Q: The target is the DUF951 domain-containing protein from Parvimonas, with this sequence: MVIKLYKYQVSDIVVLKKEHPCGTNRWQILRTGIDIKLKCLGCEREVWVKRIDFEKRLRKVEIDGKLYKVANL

The starting minibinder is: MSERKLRRLLELLFRHVSLDEAEEFFMSIVDDPEDARRVRSYFRNLRRGIISEADASAFLFRVMLRNAERVKRYVLLVN

In silico complex, binder last:
Amino acid sequence: MVIKLYKYQVSDIVVLKKEHPCGTNRWQILRTGIDIKLKCLGCEREVWVKRIDFEKRLRKVEIDGKLYKVANL
Amino acid sequence: MSERKLRRLLELLFRHVSLDEAEEFFMSIVDDPEDARRVRSYFRNLRRGIISEADASAFLFRVMLRNAERVKRYVLLVN
Repeated sequence: MVIKLYKYQVSDIVVLKKEHPCGTNRWQILRTGIDIKLKCLGCEREVWVKRIDFEKRLRKVEIDGKLYKVANL
Repeated sequence: MSERKLRRLLELLFRHVSLDEAEEFFMSIVDDPEDARRVRSYFRNLRRGIISEADASAFLFRVMLRNAERVKRYVLLVN
């Protein structure tokens, strides 16, 4: 099992628990802070999500074209 | 983040992440210069085999507690 310690940052592509209505669940992080700004890569819509909700919904992260799953602690 | 989750994170770091990567994580979350110096010292001694993970864990856990907001921005990823 390969474990990687990851800090999410602007421009990262992530997969969230629930799909956007456009049929994709891949999002790009546009801003990080108290809240997280995300752009849906299917329809280009931008939304703000509370940090705690983002962390609960985060499922995968794409790094160099490869998807990694978020481990439960 | 709960203390239980922080202890679990520390355990996973020692089991699965290199000492170099673990040190880099701790250096990235510390604000206090004295804590930063002690992090470097503990990792140096860990590499030399002078102290055990158990010897270092109380201090490193305290560092995580003092910097919990920065720790929350990290997740563990699995292949």

A: All structures and changes in binding described here are computational predictions, not measurements.

Q: What does F25M+L76W do to the binder?

A: The modelled interface deteriorates, so the starting design remains the incumbent. Binder F25, in helix 2, rests against target L5, while L76, in the binder's strand, touches target I3 and L5 and makes a backbone hydrogen bond with A71. The variant cannot be placed reliably, and neither substitution can be blamed alone.

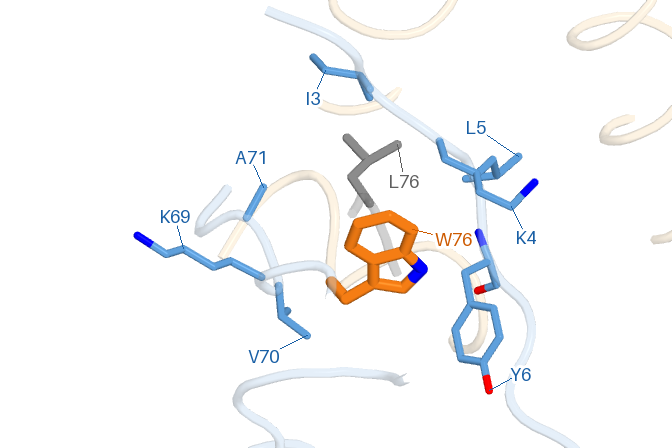
Binder L76W, overlaid on the earlier pose near target I3, L5 and A71, with the old side chain gray, the new one orange and target residues blue. Dashes in these pictures mark polar contacts in a single prediction; the description keeps to bonds found in a majority of the models.

Q: How about A22Q+Y74W?

A: The modelled interaction gets stronger, and both substitutions are kept. Binder position 22, in helix 2, has no stable target contact before or after. On the strand, W74 retains tyrosine's contacts with target L5 and K7 and adds Y6. Binder V75 also gains target V70, while binder V78 loses target M1. The broader ring plausibly helps, though its effect is not isolated.

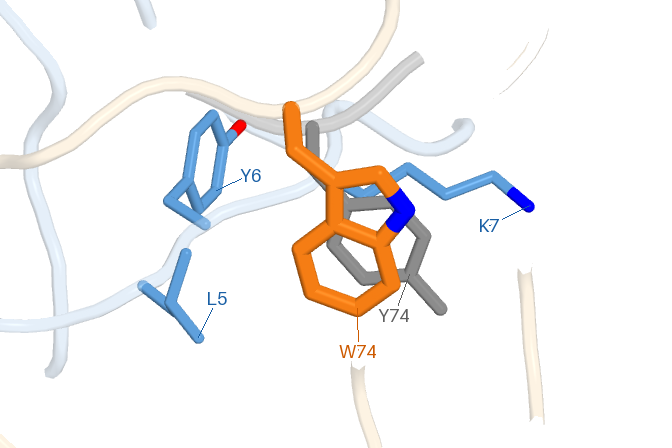
Binder Y74W beside target L5, Y6 and K7.

Q: What happens with R8K+E21N+L77F?

A: It is far inferior by the score and is discarded. In the incumbent, binder R8 touches target L73, and binder E21 grazes target L5. Strand residue L77 bonds to the backbone of target K4 and nestles among Y6, V61, Y68 and V70. Phenylalanine may crowd that hydrophobic site, but there is no dependable pose to confirm it.

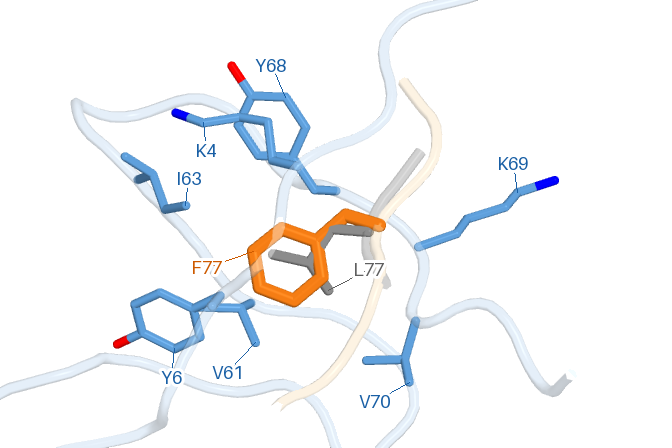
Binder L77F among target Y6, V61, Y68 and V70.

Q: And E21N+L77I?

A: The modelled interface improves, making this the incumbent. Where glutamate only brushed target L5, the shorter, neutral N21 lies against it and hydrogen-bonds to its backbone. Binder I77 keeps the backbone bond to target K4 and the contacts with Y6 and Y68, trading V61 and V70 for packing against K4. Binder L9 also reaches target L73. Either substitution could carry the gain.

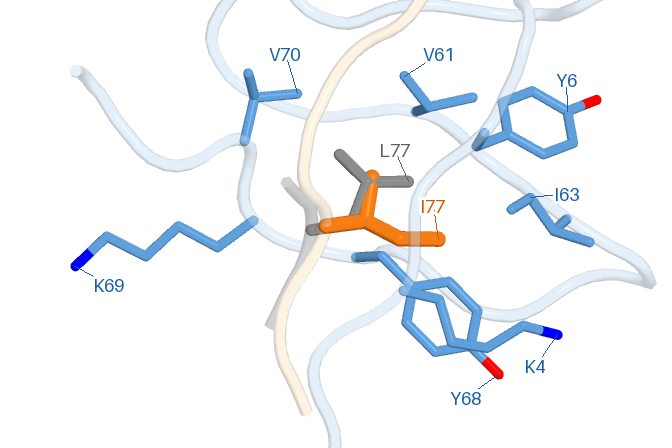
Binder L77I with target K4, Y6, V61, Y68 and V70.

Q: What comes of E53D+W74Y?

A: The modelled interaction gets much weaker, and the incumbent stays. Binder E53, in helix 4, has no consistent target partner, whereas W74 spans target L5, Y6 and K7. No convincing arrangement emerges for the variant. Shrinking the ring may cost packing, but the starting design docks with tyrosine there, so E53D may matter too.

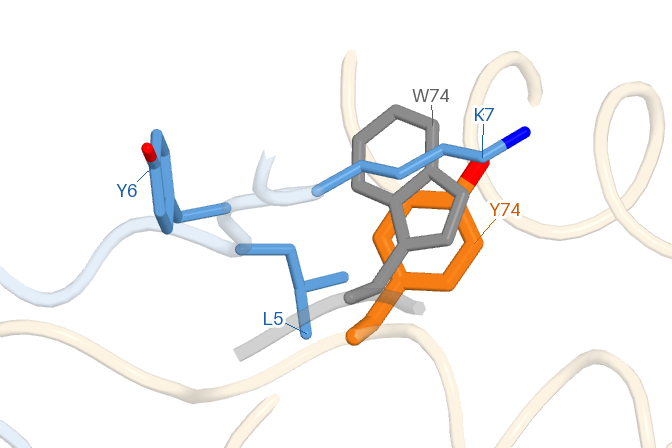
Binder W74Y next to target L5, Y6 and K7.

Q: How does M1L+L13I+V17F fare?

A: The modelled interface deteriorates sharply, so nothing carries forward. Beforehand, binder M1, L13 and V17 touch target L73, L5 and I3, respectively. Afterward, the binder's placement is uncertain. A bulky ring replacing the small valine in a loop could disturb the fit, but the three effects cannot be separated.

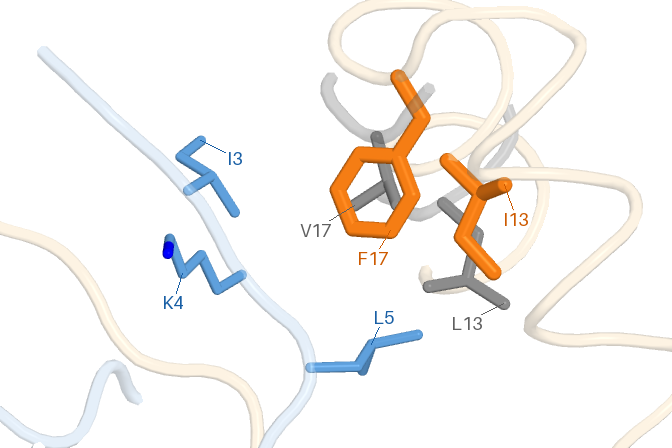
Binder V17F and L13I near target I3, K4 and L5.

Q: What about L12V+L13I+N79Q?

A: This variant is superior by the score and becomes the incumbent. In helix 1, V12 skims target I3 as well as L73, and I13 preserves the contact with target L5. At the binder's tip, the longer Q79 keeps the backbone bond to target V2 and the contact with Y68, and adds packing against V2. Binder V17, L76 and V78 gain target L5, L73 and M1, respectively, although V78 leaves target I3 and K69. No single substitution can take the credit, but L13I is evidently tolerable here.

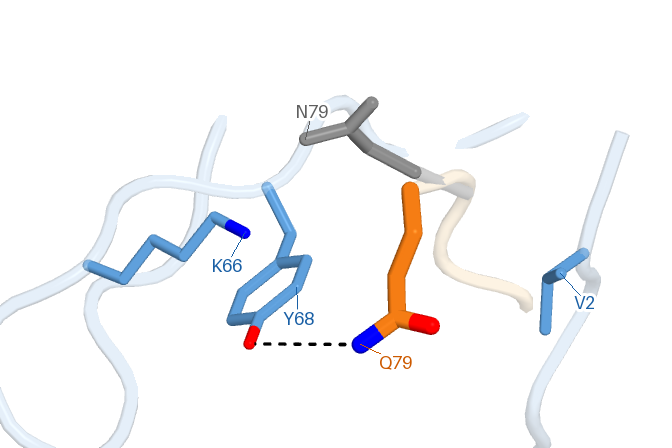
Binder N79Q with target V2, K66 and Y68.

Q: What is the effect of I13M+F25L+E69F?

A: The modelled interaction becomes far weaker, and the variant is dropped. Binder I13 and F25 both press on target L5, and E69, in helix 4, forms a salt bridge with target R51. The variant has no trustworthy pose. Phenylalanine cannot make that salt bridge, and the other substitutions may loosen the packing around target L5, so either loss could contribute.

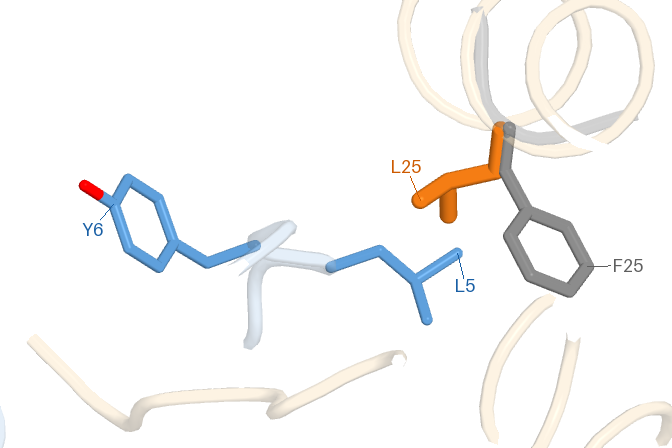
Binder F25L, overlaid on the earlier pose, beside target L5 and Y6.

Q: And R73S+L76Q?

A: The modelled interface is essentially unchanged, so the incumbent holds. In the loop before the binder's strand, S73 keeps the contact with target K7 and the backbone bond to Y8. It sheds arginine's hydrogen bond to target T32, but also its proximity to the positive R51. Binder Q76 loses target L5 while retaining I3, L73 and the backbone bond to A71. Other contacts come and go, including a new bond from binder H16 to the backbone of target M1, so gains and losses may cancel.

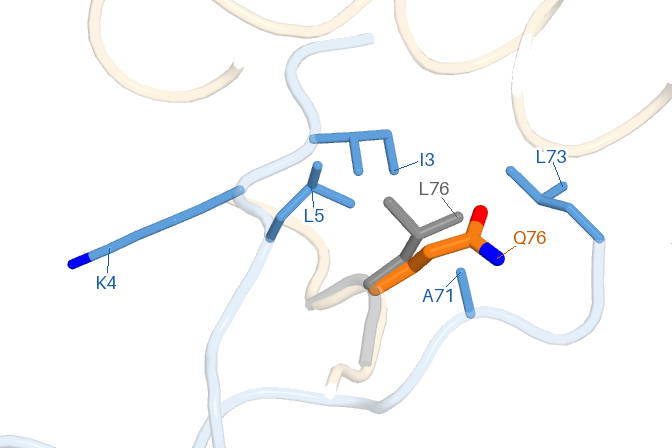
Binder L76Q among target I3, L5, A71 and L73.

Q: What does R8M+N21I give?

A: A much weaker modelled interaction, so neither is kept. Binder M8 sits more firmly on target L73 than arginine does, and binder K72 gains contacts with target Y8 and E55. However, I21 hardly reaches target L5, and its hydrocarbon side chain cannot replace asparagine's hydrogen bond to that backbone. This is a likely cause, though R8M may share the blame.

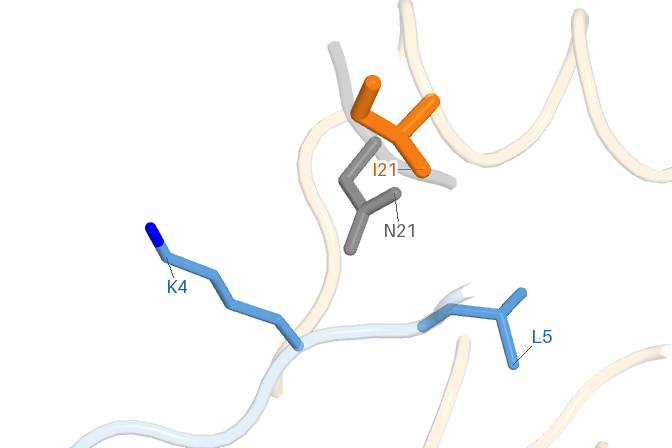
Binder N21I near target K4 and L5.

Q: How about R8I+W74V?

A: By the score it is far inferior, and the incumbent stands. Binder I8 gives up a faint contact with target L73. V74 reaches only target L5, where tryptophan also covers Y6 and K7. Despite some new contacts elsewhere, binder L9 and N21 lose packing too. The result fits a preference for a broad ring at binder position 74, without isolating it.

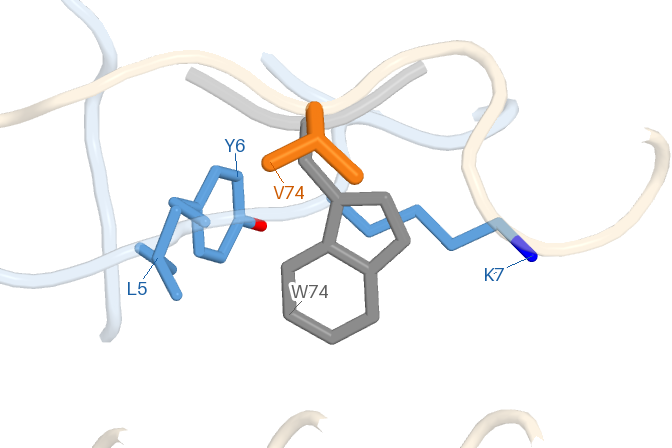
Binder W74V alongside target L5, Y6 and K7.

Q: What does L76F do alone?

A: The modelled interface deteriorates, so leucine stays. F76 still touches target I3, L5 and L73 and bonds to the backbone of A71. The losses lie elsewhere: binder L9, V17 and V75 stop packing against target L73, I3 and Y6, respectively. The larger ring seems to unsettle its neighbors, which would also fit the earlier result for F25M+L76W.

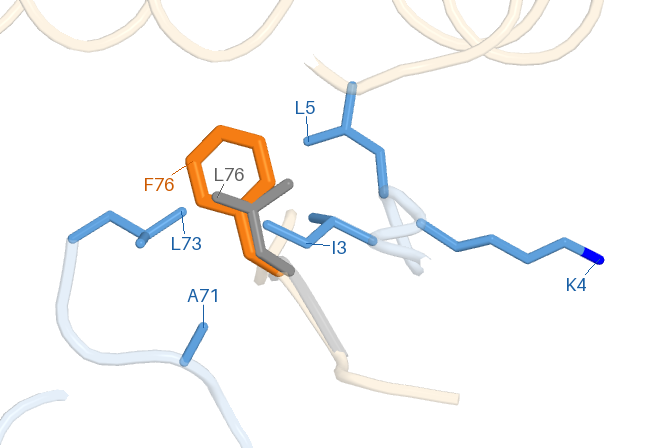
Binder L76F with target I3, L5, A71 and L73.

Q: And N21Y+V78A?

A: The modelled interaction weakens greatly, and both are left behind. Binder N21 hydrogen-bonds to the backbone of target L5, while strand residue V78 touches target M1 and pairs with the backbone of K69. The variant finds no reliable docking position. Tyrosine is probably too long to reproduce asparagine's bond, and alanine offers less packing surface.

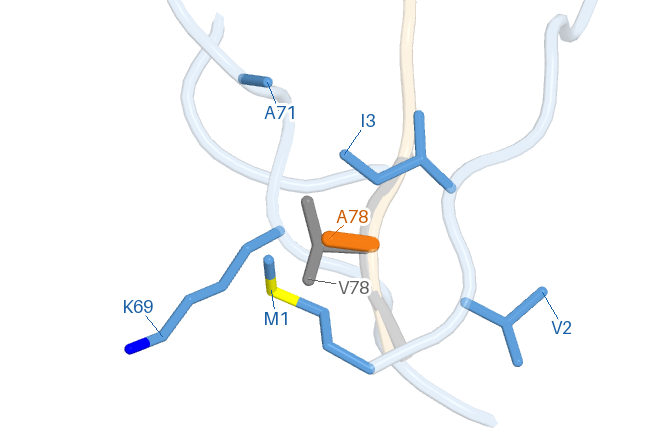
Binder V78A near target M1, I3 and K69.

Q: What happens with R73P?

A: The modelled interface improves, and P73 joins the incumbent. It keeps the contact with target K7 and the backbone bond to Y8, and adds packing against Y8. The hydrogen bond to target T32 goes, as does the positive charge near R51. Serine also removes that charge, with no net gain alongside L76Q, so proline's extra packing or its stiffening of the loop may be what counts.

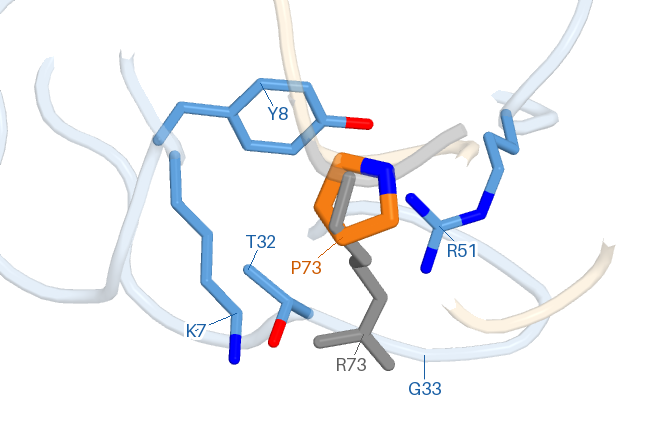
Binder R73P among target K7, Y8, T32 and R51.

Q: How does K72M+I77D fare?

A: It is far inferior by the score and is set aside. Binder K72, in helix 4, leans on target R51, and I77 lies against target K4, Y6 and Y68. The variant's contacts cannot be assigned with confidence. Burying a charged aspartate against aromatic rings is probably costly, although K72M could contribute.

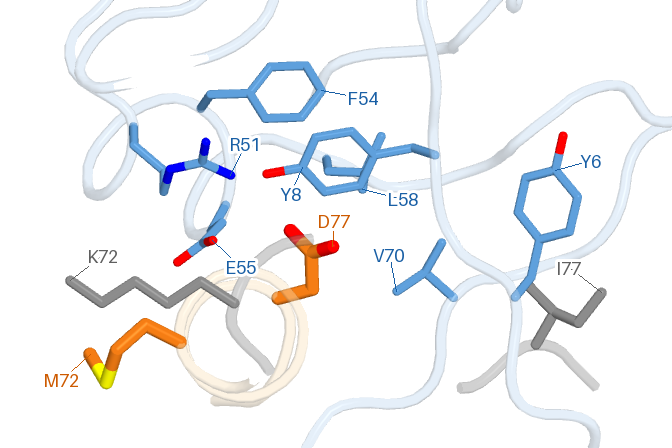
Binder I77D and K72M, overlaid on the earlier pose, with target Y6, Y8, R51, E55 and V70.

Q: What about Q79G?

A: The modelled interaction stays about level, so Q79 remains. Glycine loses the packing against target K4 and Y68 but preserves the backbone bond to V2. That suggests this terminal side chain contributes little.

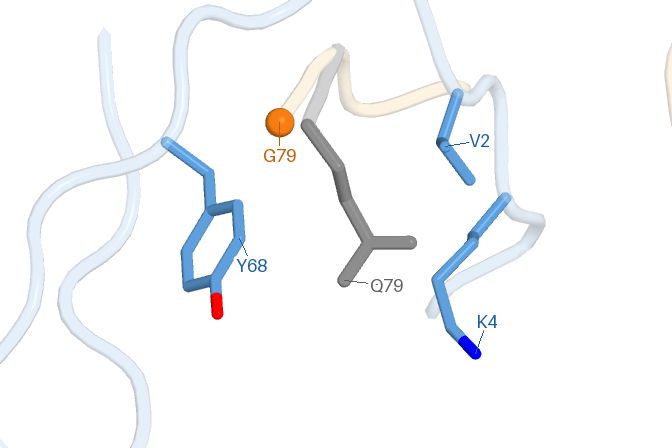
Binder Q79G beside target V2, K4 and Y68.

Q: And K72R?

A: The modelled interaction gets stronger, and R72 is adopted. It still rests on target R51 and now forms a salt bridge with E55. Binder E69 gains a salt bridge to target R51, and binder V75 picks up target V70. Arginine's longer reach plausibly allows charge pairing that outweighs its closeness to the positive R51.

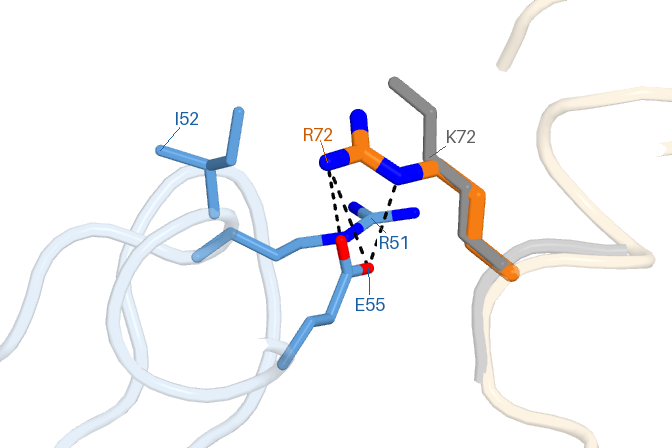
Binder K72R with target R51, I52 and E55.

Q: Which design comes out best overall?

A: The one carrying L12V+L13I+E21N+A22Q+K72R+R73P+Y74W+L77I+N79Q. It is far superior to the start by the score, and its interface is predicted with confidence. Its sequence is: MSERKLRRLLEVIFRHVSLDNQEEFFMSIVDDPEDARRVRSYFRNLRRGIISEADASAFLFRVMLRNAERVRPWVLIVQ

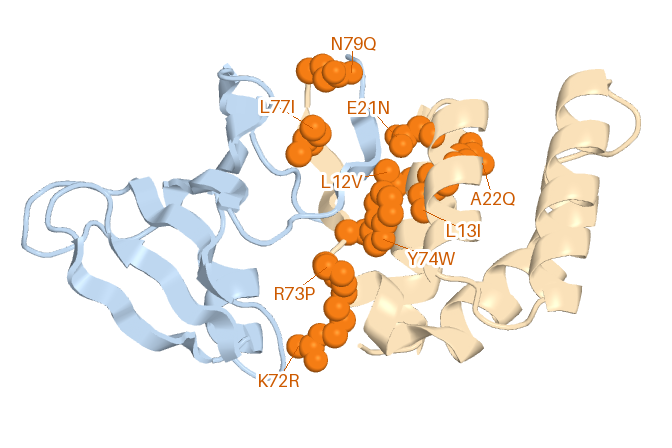
The final complex, with the target pale blue, the binder pale orange and side chains that differ from the start as orange spheres.

Q: What does this target want from a binder?

A: The predictions favor an extended segment that pairs with the target's backbone on both sides. Binder P73, V75, I77 and Q79 bond to target Y8, Y6, K4 and V2, while binder L76 and V78 bond to target A71 and K69. Single substitutions support proline at binder position 73 and leucine over phenylalanine at 76, with latitude at 79. Tryptophan at 74 and isoleucine at 77 are favored too, though only on evidence from combined substitutions.

Beside that strand, the preferred design covers target I3, L5 and L73 with hydrophobic binder residues L9, I13, V17 and F25, and offers the backbone of target L5 a small polar partner in N21. Binder E69 and R72 complement the charges of target R51 and E55.

The predictions argue against aromatic bulk at binder position 76. More tentatively, they disfavor a ring or negative charge at 77, a smaller side chain at 74, and giving up the hydrogen bond at 21 or the salt bridge at 69.